Client: Which surface does this minibinder cover on its target, a class IV aminotransferase from Megasphaera?

Target: TMSIFYEIEFAKYILPYLFCNMQGQLTEGAVSNLFFIKNGRLYTPPVEAGLLPGIIRSYLCQCYDVIEKPLYPEDIRTFDECFLTNSLMGLMPVRRFGTVAFPVSSETQTAALFRRYEADKSLPFPLSIRRAGERPGRPCPSR

Starting binder: NLLELLKKNGFLPVNNFEFDDEEGKSEEDREFQREMYKRMARFVMVVLALLAGIKDPKEIEEMMEDYLQREINNEEDYEKLIDEFVEKLKNQ

A model of the two together, with the target as the first chain:
Amino acid sequence: TMSIFYEIEFAKYILPYLFCNMQGQLTEGAVSNLFFIKNGRLYTPPVEAGLLPGIIRSYLCQCYDVIEKPLYPEDIRTFDECFLTNSLMGLMPVRRFGTVAFPVSSETQTAALFRRYEADKSLPFPLSIRRAGERPGRPCPSR
Amino acid sequence: NLLELLKKNGFLPVNNFEFDDEEGKSEEDREFQREMYKRMARFVMVVLALLAGIKDPKEIEEMMEDYLQREINNEEDYEKLIDEFVEKLKNQ
């Protein structure tokens, strides 16, 4: 039997952890979705891996060319950056994933995505290209 | 220990804290780091308050207000802040 205090103590430890499915594929963190960046392209585990897609995951998949594919722990070292998403924190960079370290700074691609998301929060379909001053709107056309 | 149990059950550790400590880090980088800690702290505090049975968003925001005014510059600051908030929840 667990007390409410045990549940609270457990939650504060598990919230930054990621889960794998029974096939060993990366899925998501507790109440957050997982993304990687490689060569300027976004990667995320597919919904079929057993994750709950959040609002920010949907935003990114609608506004950017996101590659949804099965990802495994051994794939982690092949990526340039890693971040988590949920509506409460926005886009949160990951500094270290197991033994793999990622750069975290104001000049990373994750930081740029964070700033763009924060600027576009009131709109469902921001532009997919990075242009200062362009109005957000309908799904981003190829312009 | 707890970490070993989590690994055995398919959980993988992720650290969202500490930027590179290399010389010459800009104030922009430090400000970005503080913002990321603040957002993680807000997220964790909201989830913990909900688990403790507090459902009114205004009440949750009021409980967090004093904590979110603190600067969080590193992982130690973050862990201390979360531990204090958990103690506040236990004393409700």

Consultant: It covers a broad, largely hydrophobic surface. The binder's second helix lies across target L15, L88, M89, M92 and F114, its strand pairs with the target backbone at L18, R95 and R96, and its fourth helix meets target F5, I8 and K12. All structures and outcomes here are computed predictions about the interface, not measurements. Each design is compared with the baseline, the best one so far.

Client: How do the binder changes M36K, F43L and V86I affect affinity?

Consultant: They are predicted to lower it greatly. Binder M36 originally rests against target M92, P93 and F114, F43 sits among target L15, V31, N86, L88 and M89, and V86 touches target I8. The variant cannot be placed reliably. A charge in an oily patch and a smaller pocket residue are both plausible causes.

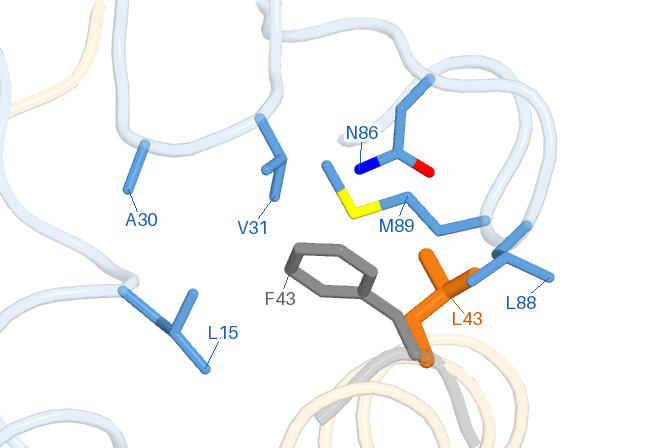
F43L laid onto the earlier pose, with the old side chain gray, the new one orange, and target residues including L15, V31 and M89 blue. Dashes in these pictures mark polar contacts in a single prediction; some don't hold up in repeat predictions, and the text doesn't count them.

Client: Is the design with F43R and L48I better, worse or a tie?

Consultant: Far worse in the prediction, with no dependable binding position. Arginine probably suits the mostly nonpolar pocket around binder F43 poorly. However, binder L48, which lies against target I8 and K12, changes too, so the blame cannot be assigned.

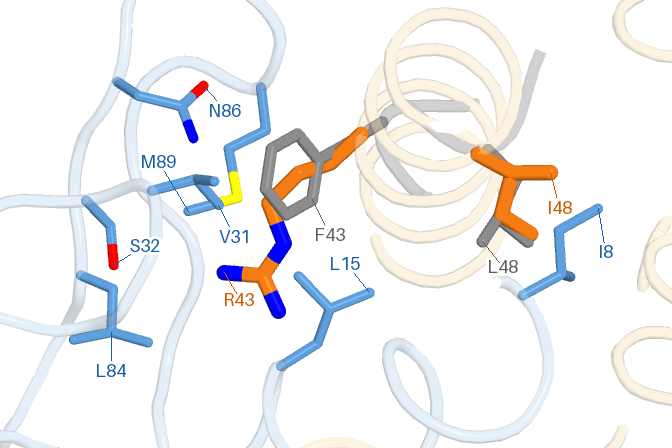
F43R and L48I with target I8, L15, V31 and M89.

Client: After L12F, N15D, F32L and F43E, does the binder attach better?

Consultant: No, it is expected to attach far less well, and its placement is uncertain. In the baseline, binder L12 and N15 make backbone hydrogen bonds to the target's strands, while F32 contacts target P93, A111 and F114. Burying glutamate at binder position 43 is likely costly, though any of these changes could contribute.

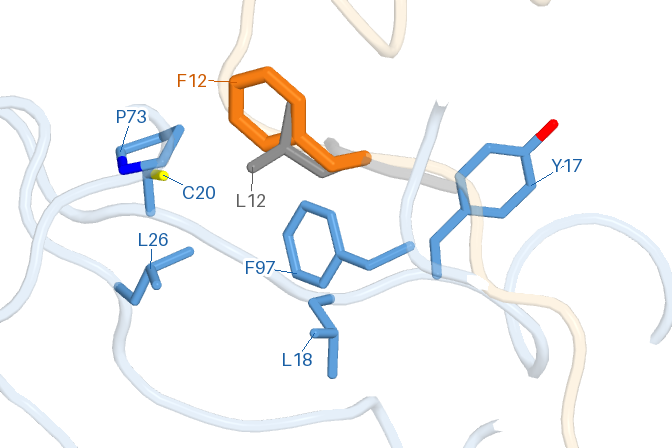
L12F with target L18, C20, P73 and F97.

Client: With F19V, D20E, M36K and F43Y, does it become less sticky?

Consultant: Yes, much less sticky by prediction. Binder F19 normally touches target V104, and D20 forms a salt bridge with target R95. No trustworthy arrangement emerges to show their replacements' contacts. Lysine at binder position 36 is again a suspect, but it is not isolated.

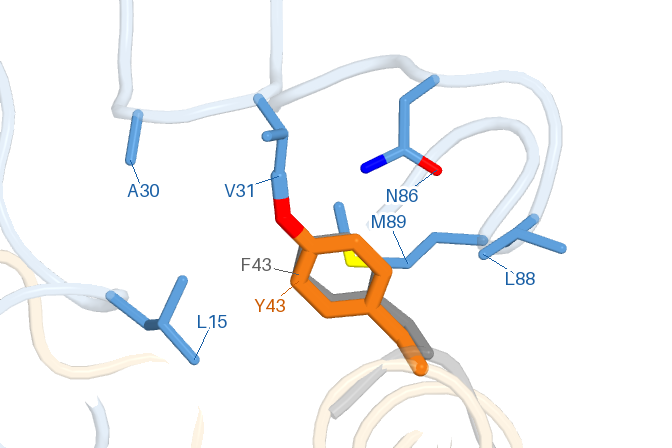
F43Y with target L15, V31, L88 and M89.

Client: Rate D29N with F43Y: helps, hurts or neutral?

Consultant: Neutral, as modelled, so the start remains the baseline. Binder Y43 keeps the contacts with target L15, V31, L88 and M89 but loses N86, and N29 still hydrogen-bonds to target S106. The pocket apparently accepts another aromatic ring, which suggests that tyrosine alone does not explain the previous loss.

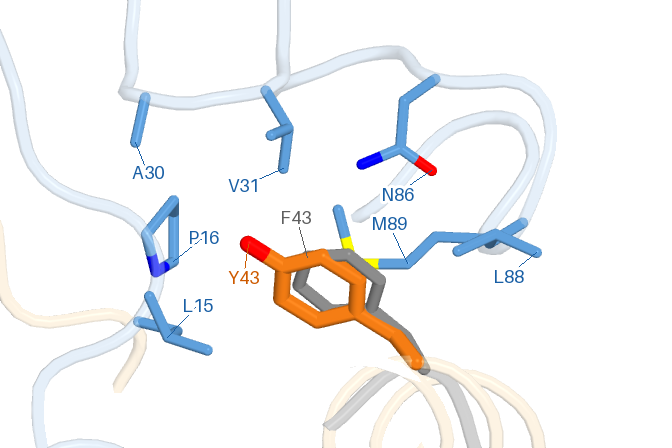
F43Y with target L15, V31, N86 and M89.

Client: Predict the consequence of N15G and L48M for target engagement.

Consultant: Weaker engagement is expected. Binder position 15 loses its backbone bonds to target R95 and R96, and M48 keeps target I8 but leaves K12. The salt bridge from binder K90 to target E9 also goes. Glycine's flexibility may loosen this particular strand pairing, although methionine could share the responsibility.

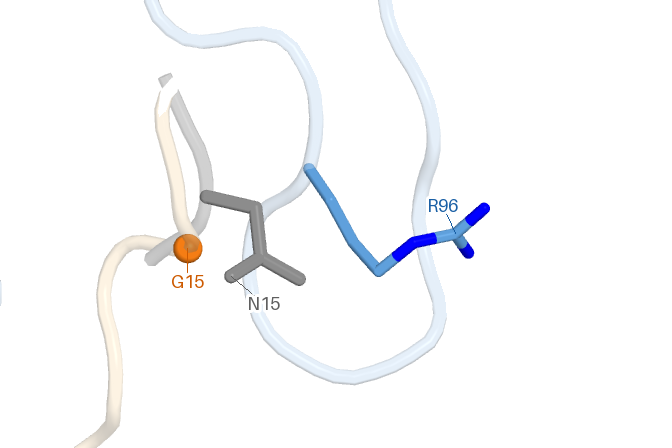
N15G with target R96.

Client: What do N9R, F17I and F32Y do to affinity?

Consultant: They raise predicted affinity, and all three enter the baseline. Binder R9 grazes target C20 and N21, I17 gives up a faint contact with target R95, and Y32 retains target P93, S105, S106 and A111 but not F114. Binder E28 also ends up near the like-charged target E107. These contacts do not explain the gain.

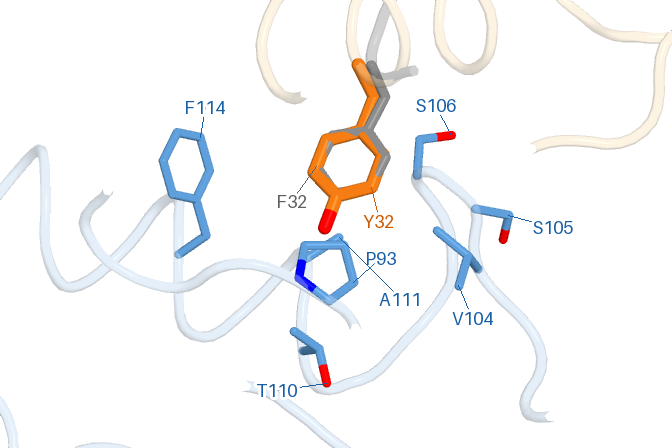
F32Y with target P93, S105, S106, A111 and F114.

Client: How would you tag D29K with R39Y: better, worse or tie?

Consultant: Computed to be far worse, without a credible bound structure. In the baseline, binder D29 hydrogen-bonds to target S106, while R39 bonds to the backbone of target M89 and forms a salt bridge with E118. Lysine cannot accept hydrogen bonds as aspartate does, and tyrosine has no positive charge, so either change could be damaging.

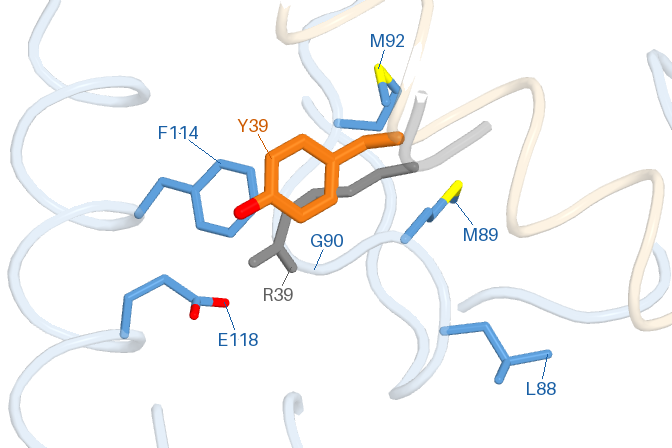
R39Y with target M89, F114 and E118.

Client: Does the binder attach better after L6A and F11L?

Consultant: No, it is predicted to attach about as before, and neither change is kept. Binder A6 only brushes target I14, where leucine sat firmly, and L11 leaves target I14 while keeping Y17. Close packing on I14 from these positions seems dispensable in this arrangement.

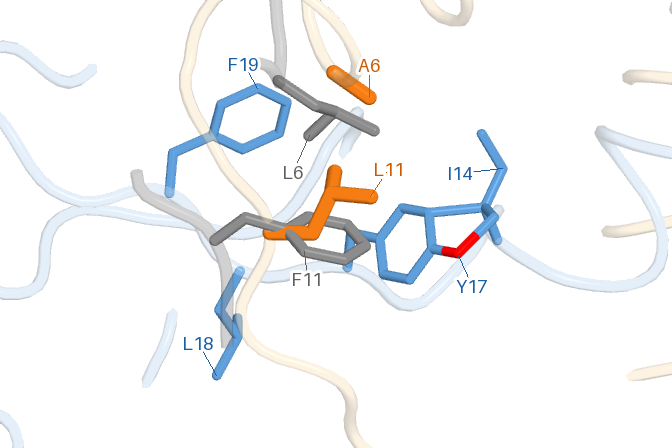
F11L and L6A with target I14, Y17 and F19.

Client: Do F11L and N15G together make it less sticky?

Consultant: No, it becomes stickier in the prediction, and this is the new baseline. The binder shifts on the target. Its L11 moves from target I14 and Y17 to F19, position 15 swaps its backbone partner from target R96 to L18, and L12 swaps from target L18 to C20, leaving P73 and F97. Binder N1 also gains a hydrogen bond to target E7.

Each change has appeared with another partner, on the same or an earlier baseline, without benefit. The gain therefore probably depends on the combination and its new strand alignment.

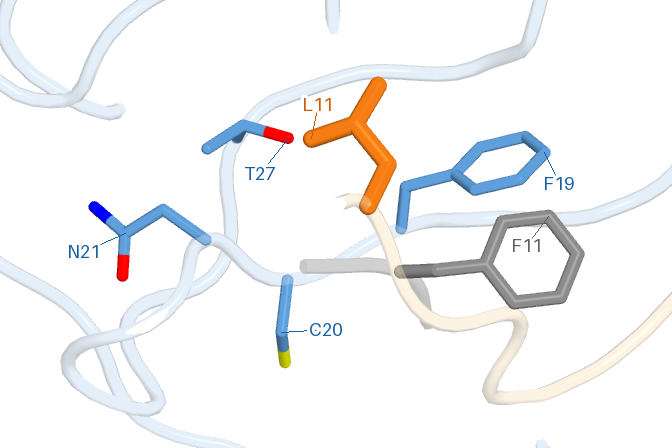
F11L with target F19, C20, N21 and T27, the old binder laid onto the new pose.

Client: Do L12K and D20N help, hurt or make no difference?

Consultant: They help predicted binding, and both are carried forward. Binder K12 keeps the bond to target C20, which runs through the backbone and needs no leucine. Binder N20, like the aspartate, only skims target R95. Nearby, binder L11 gains target N21 and binder D21 forms a salt bridge with target R96, though N1 loses its hydrogen bond. The benefit may come through those neighbours.

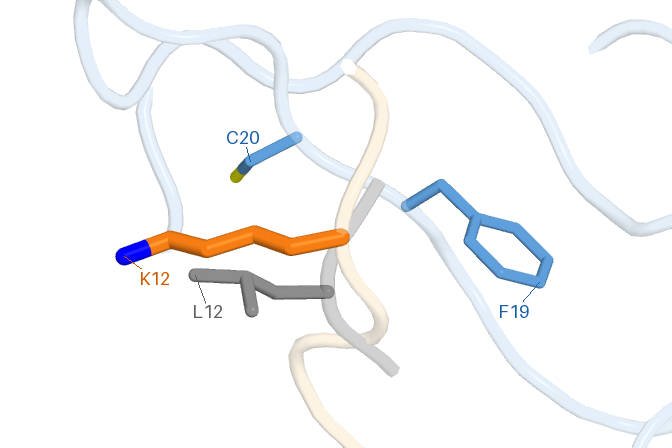
L12K with target F19 and C20.

Client: What happens to engagement with N16Q, M40L, V44T and K55T?

Consultant: It is predicted to strengthen, so all four join the baseline. Binder Q16 reaches target P16 as well as Y17, perhaps through its extra length. Binder L40 keeps target M92 but loses M89, T44 has only a glancing contact with target L15, and position 55 still has no stable partner. Glutamine supplies the visible addition, but cannot be credited alone.

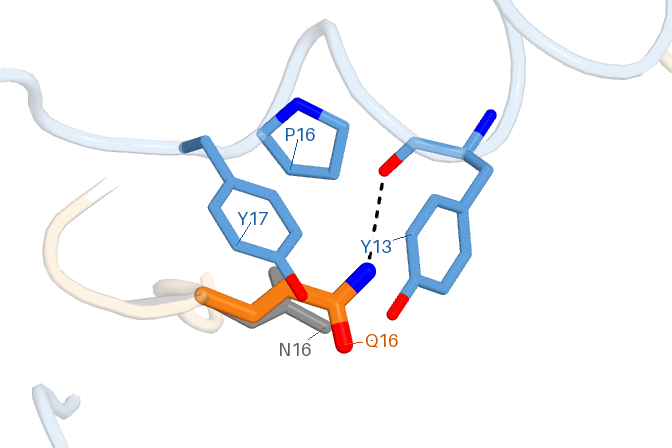
N16Q with target Y13, P16 and Y17.

Client: How does affinity respond to M36N, A49M and K88D?

Consultant: Computed affinity is about unchanged, and the baseline stays. Binder N36 holds target M92 and P93 but loses F114, while positions 49 and 88 make no lasting target contact. Binder R39 loses its salt bridge to target E118, possibly offset by gains such as a hydrogen bond from binder D29 to target S105. Position 36 apparently tolerates a neutral polar residue.

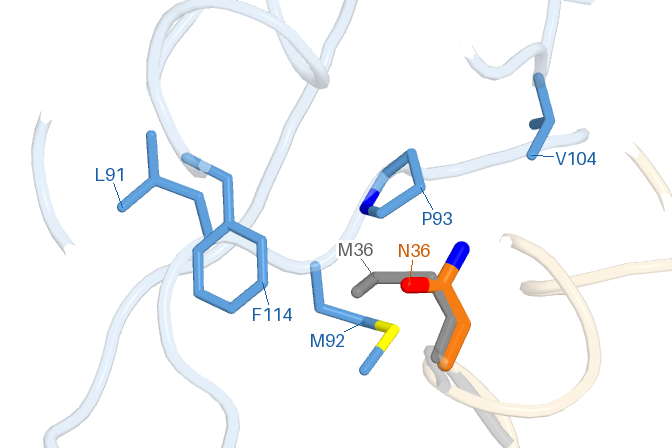
M36N with target M92, P93 and F114.

Client: Better, worse or tie for P13W with Q16F?

Consultant: Far worse, by prediction. Binder P13 fits against target Y17 and F19, whereas tryptophan hardly reaches target Y17 and L18. Binder F16 keeps target P16 but loses Y17, and binder I17 comes away from target L84 and F97. The bulky rings may keep the strand from seating properly.

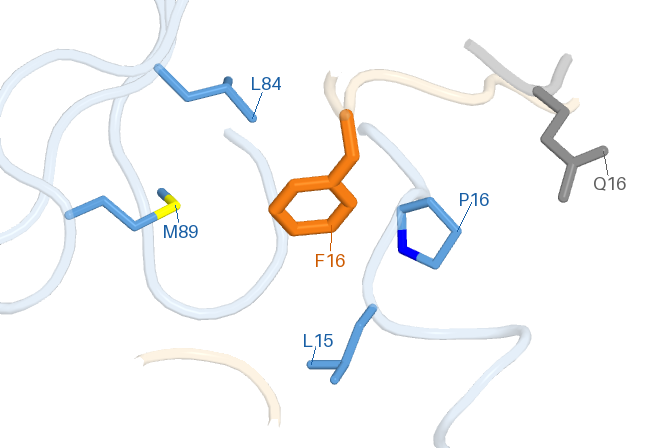
Q16F with target L15, P16, L84 and M89, the old binder laid onto the new pose.

Client: With E28I, F43L, V46H and L48I, is attachment better than before?

Consultant: No, modelled attachment is poorer. Binder I28 removes the like-charge pairing with target E107, H46 still meets target L88, and I48 still meets target I8 and K12. But binder L43 no longer reaches target L15, binder E35 and M36 lose target F114, and K90 loses its bridge to target E9. An underfilled pocket is a reasonable inference, consistent with the earlier design containing F43L, though neither isolates it.

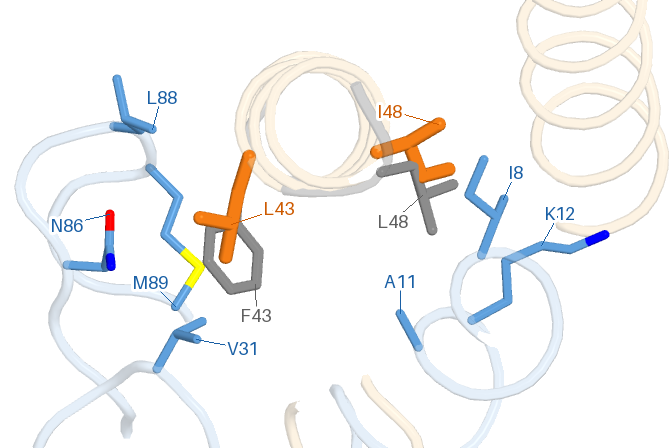
F43L and L48I with target I8, K12, V31, L88 and M89.

Client: Is the binder less sticky with N20D and R39K?

Consultant: Yes, it is expected to be far less sticky. Binder K39 preserves the packing and the salt bridge to target E118, but loses arginine's hydrogen bond to the backbone of target M89. Binder D20 settles against target V104, while neighbouring D21 loses its salt bridges to target R95 and R96. Either loss could matter.

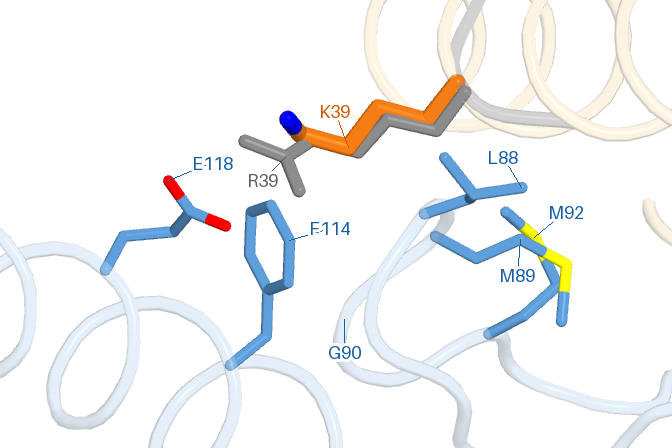
R39K with target M89, F114 and E118.

Client: Which design is best overall?

Consultant: The one carrying N9R, F11L, L12K, N15G, N16Q, F17I, D20N, F32Y, M40L, V44T and K55T. It is predicted to bind far better than the start, with a confidently modelled interface.

Final binder: NLLELLKKRGLKPVGQIEFNDEEGKSEEDREYQREMYKRLARFTMVVLALLAGITDPKEIEEMMEDYLQREINNEEDYEKLIDEFVEKLKNQ

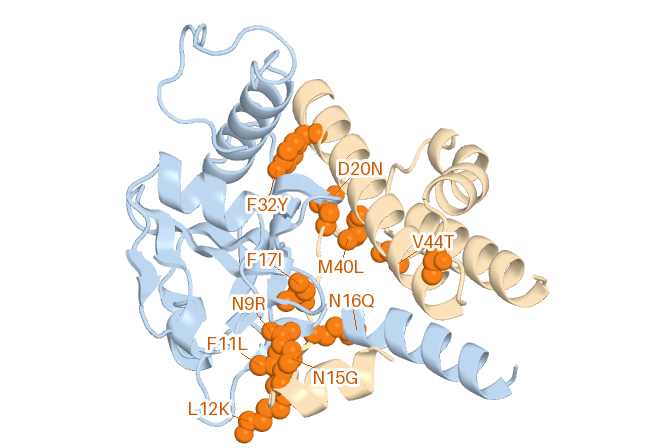
The final complex, with the target pale blue, the binder pale orange and side chains that differ from the start as orange spheres.

Client: What does this target want from a binder?

Consultant: The predictions favor a strand paired with the backbone of target P16, L18 and C20. Binder P13, V14 and I17 supply compact hydrophobic packing, in an alignment that appears when L11 and G15 come together. After the strand, acidic binder E18, D21 and E22 meet target R95 and R96. Before it, binder R9 pairs with target E28.

On the binder's second helix, they favor an aromatic ring at 43, arginine at 39 to reach both the target's M89 backbone and E118, an uncharged residue at 36, an aromatic at 32, and a hydrogen-bond acceptor at 29 for target S106. Binder L48 and V86 cover target I8, while binder D83 and K90 pair with target K12 and E9.

They disfavor charge or leucine at binder position 43, lysine at 29 or 36, replacing R39, and bulky rings at 13 and 16. Each of those warnings is inferred from changes made in combination.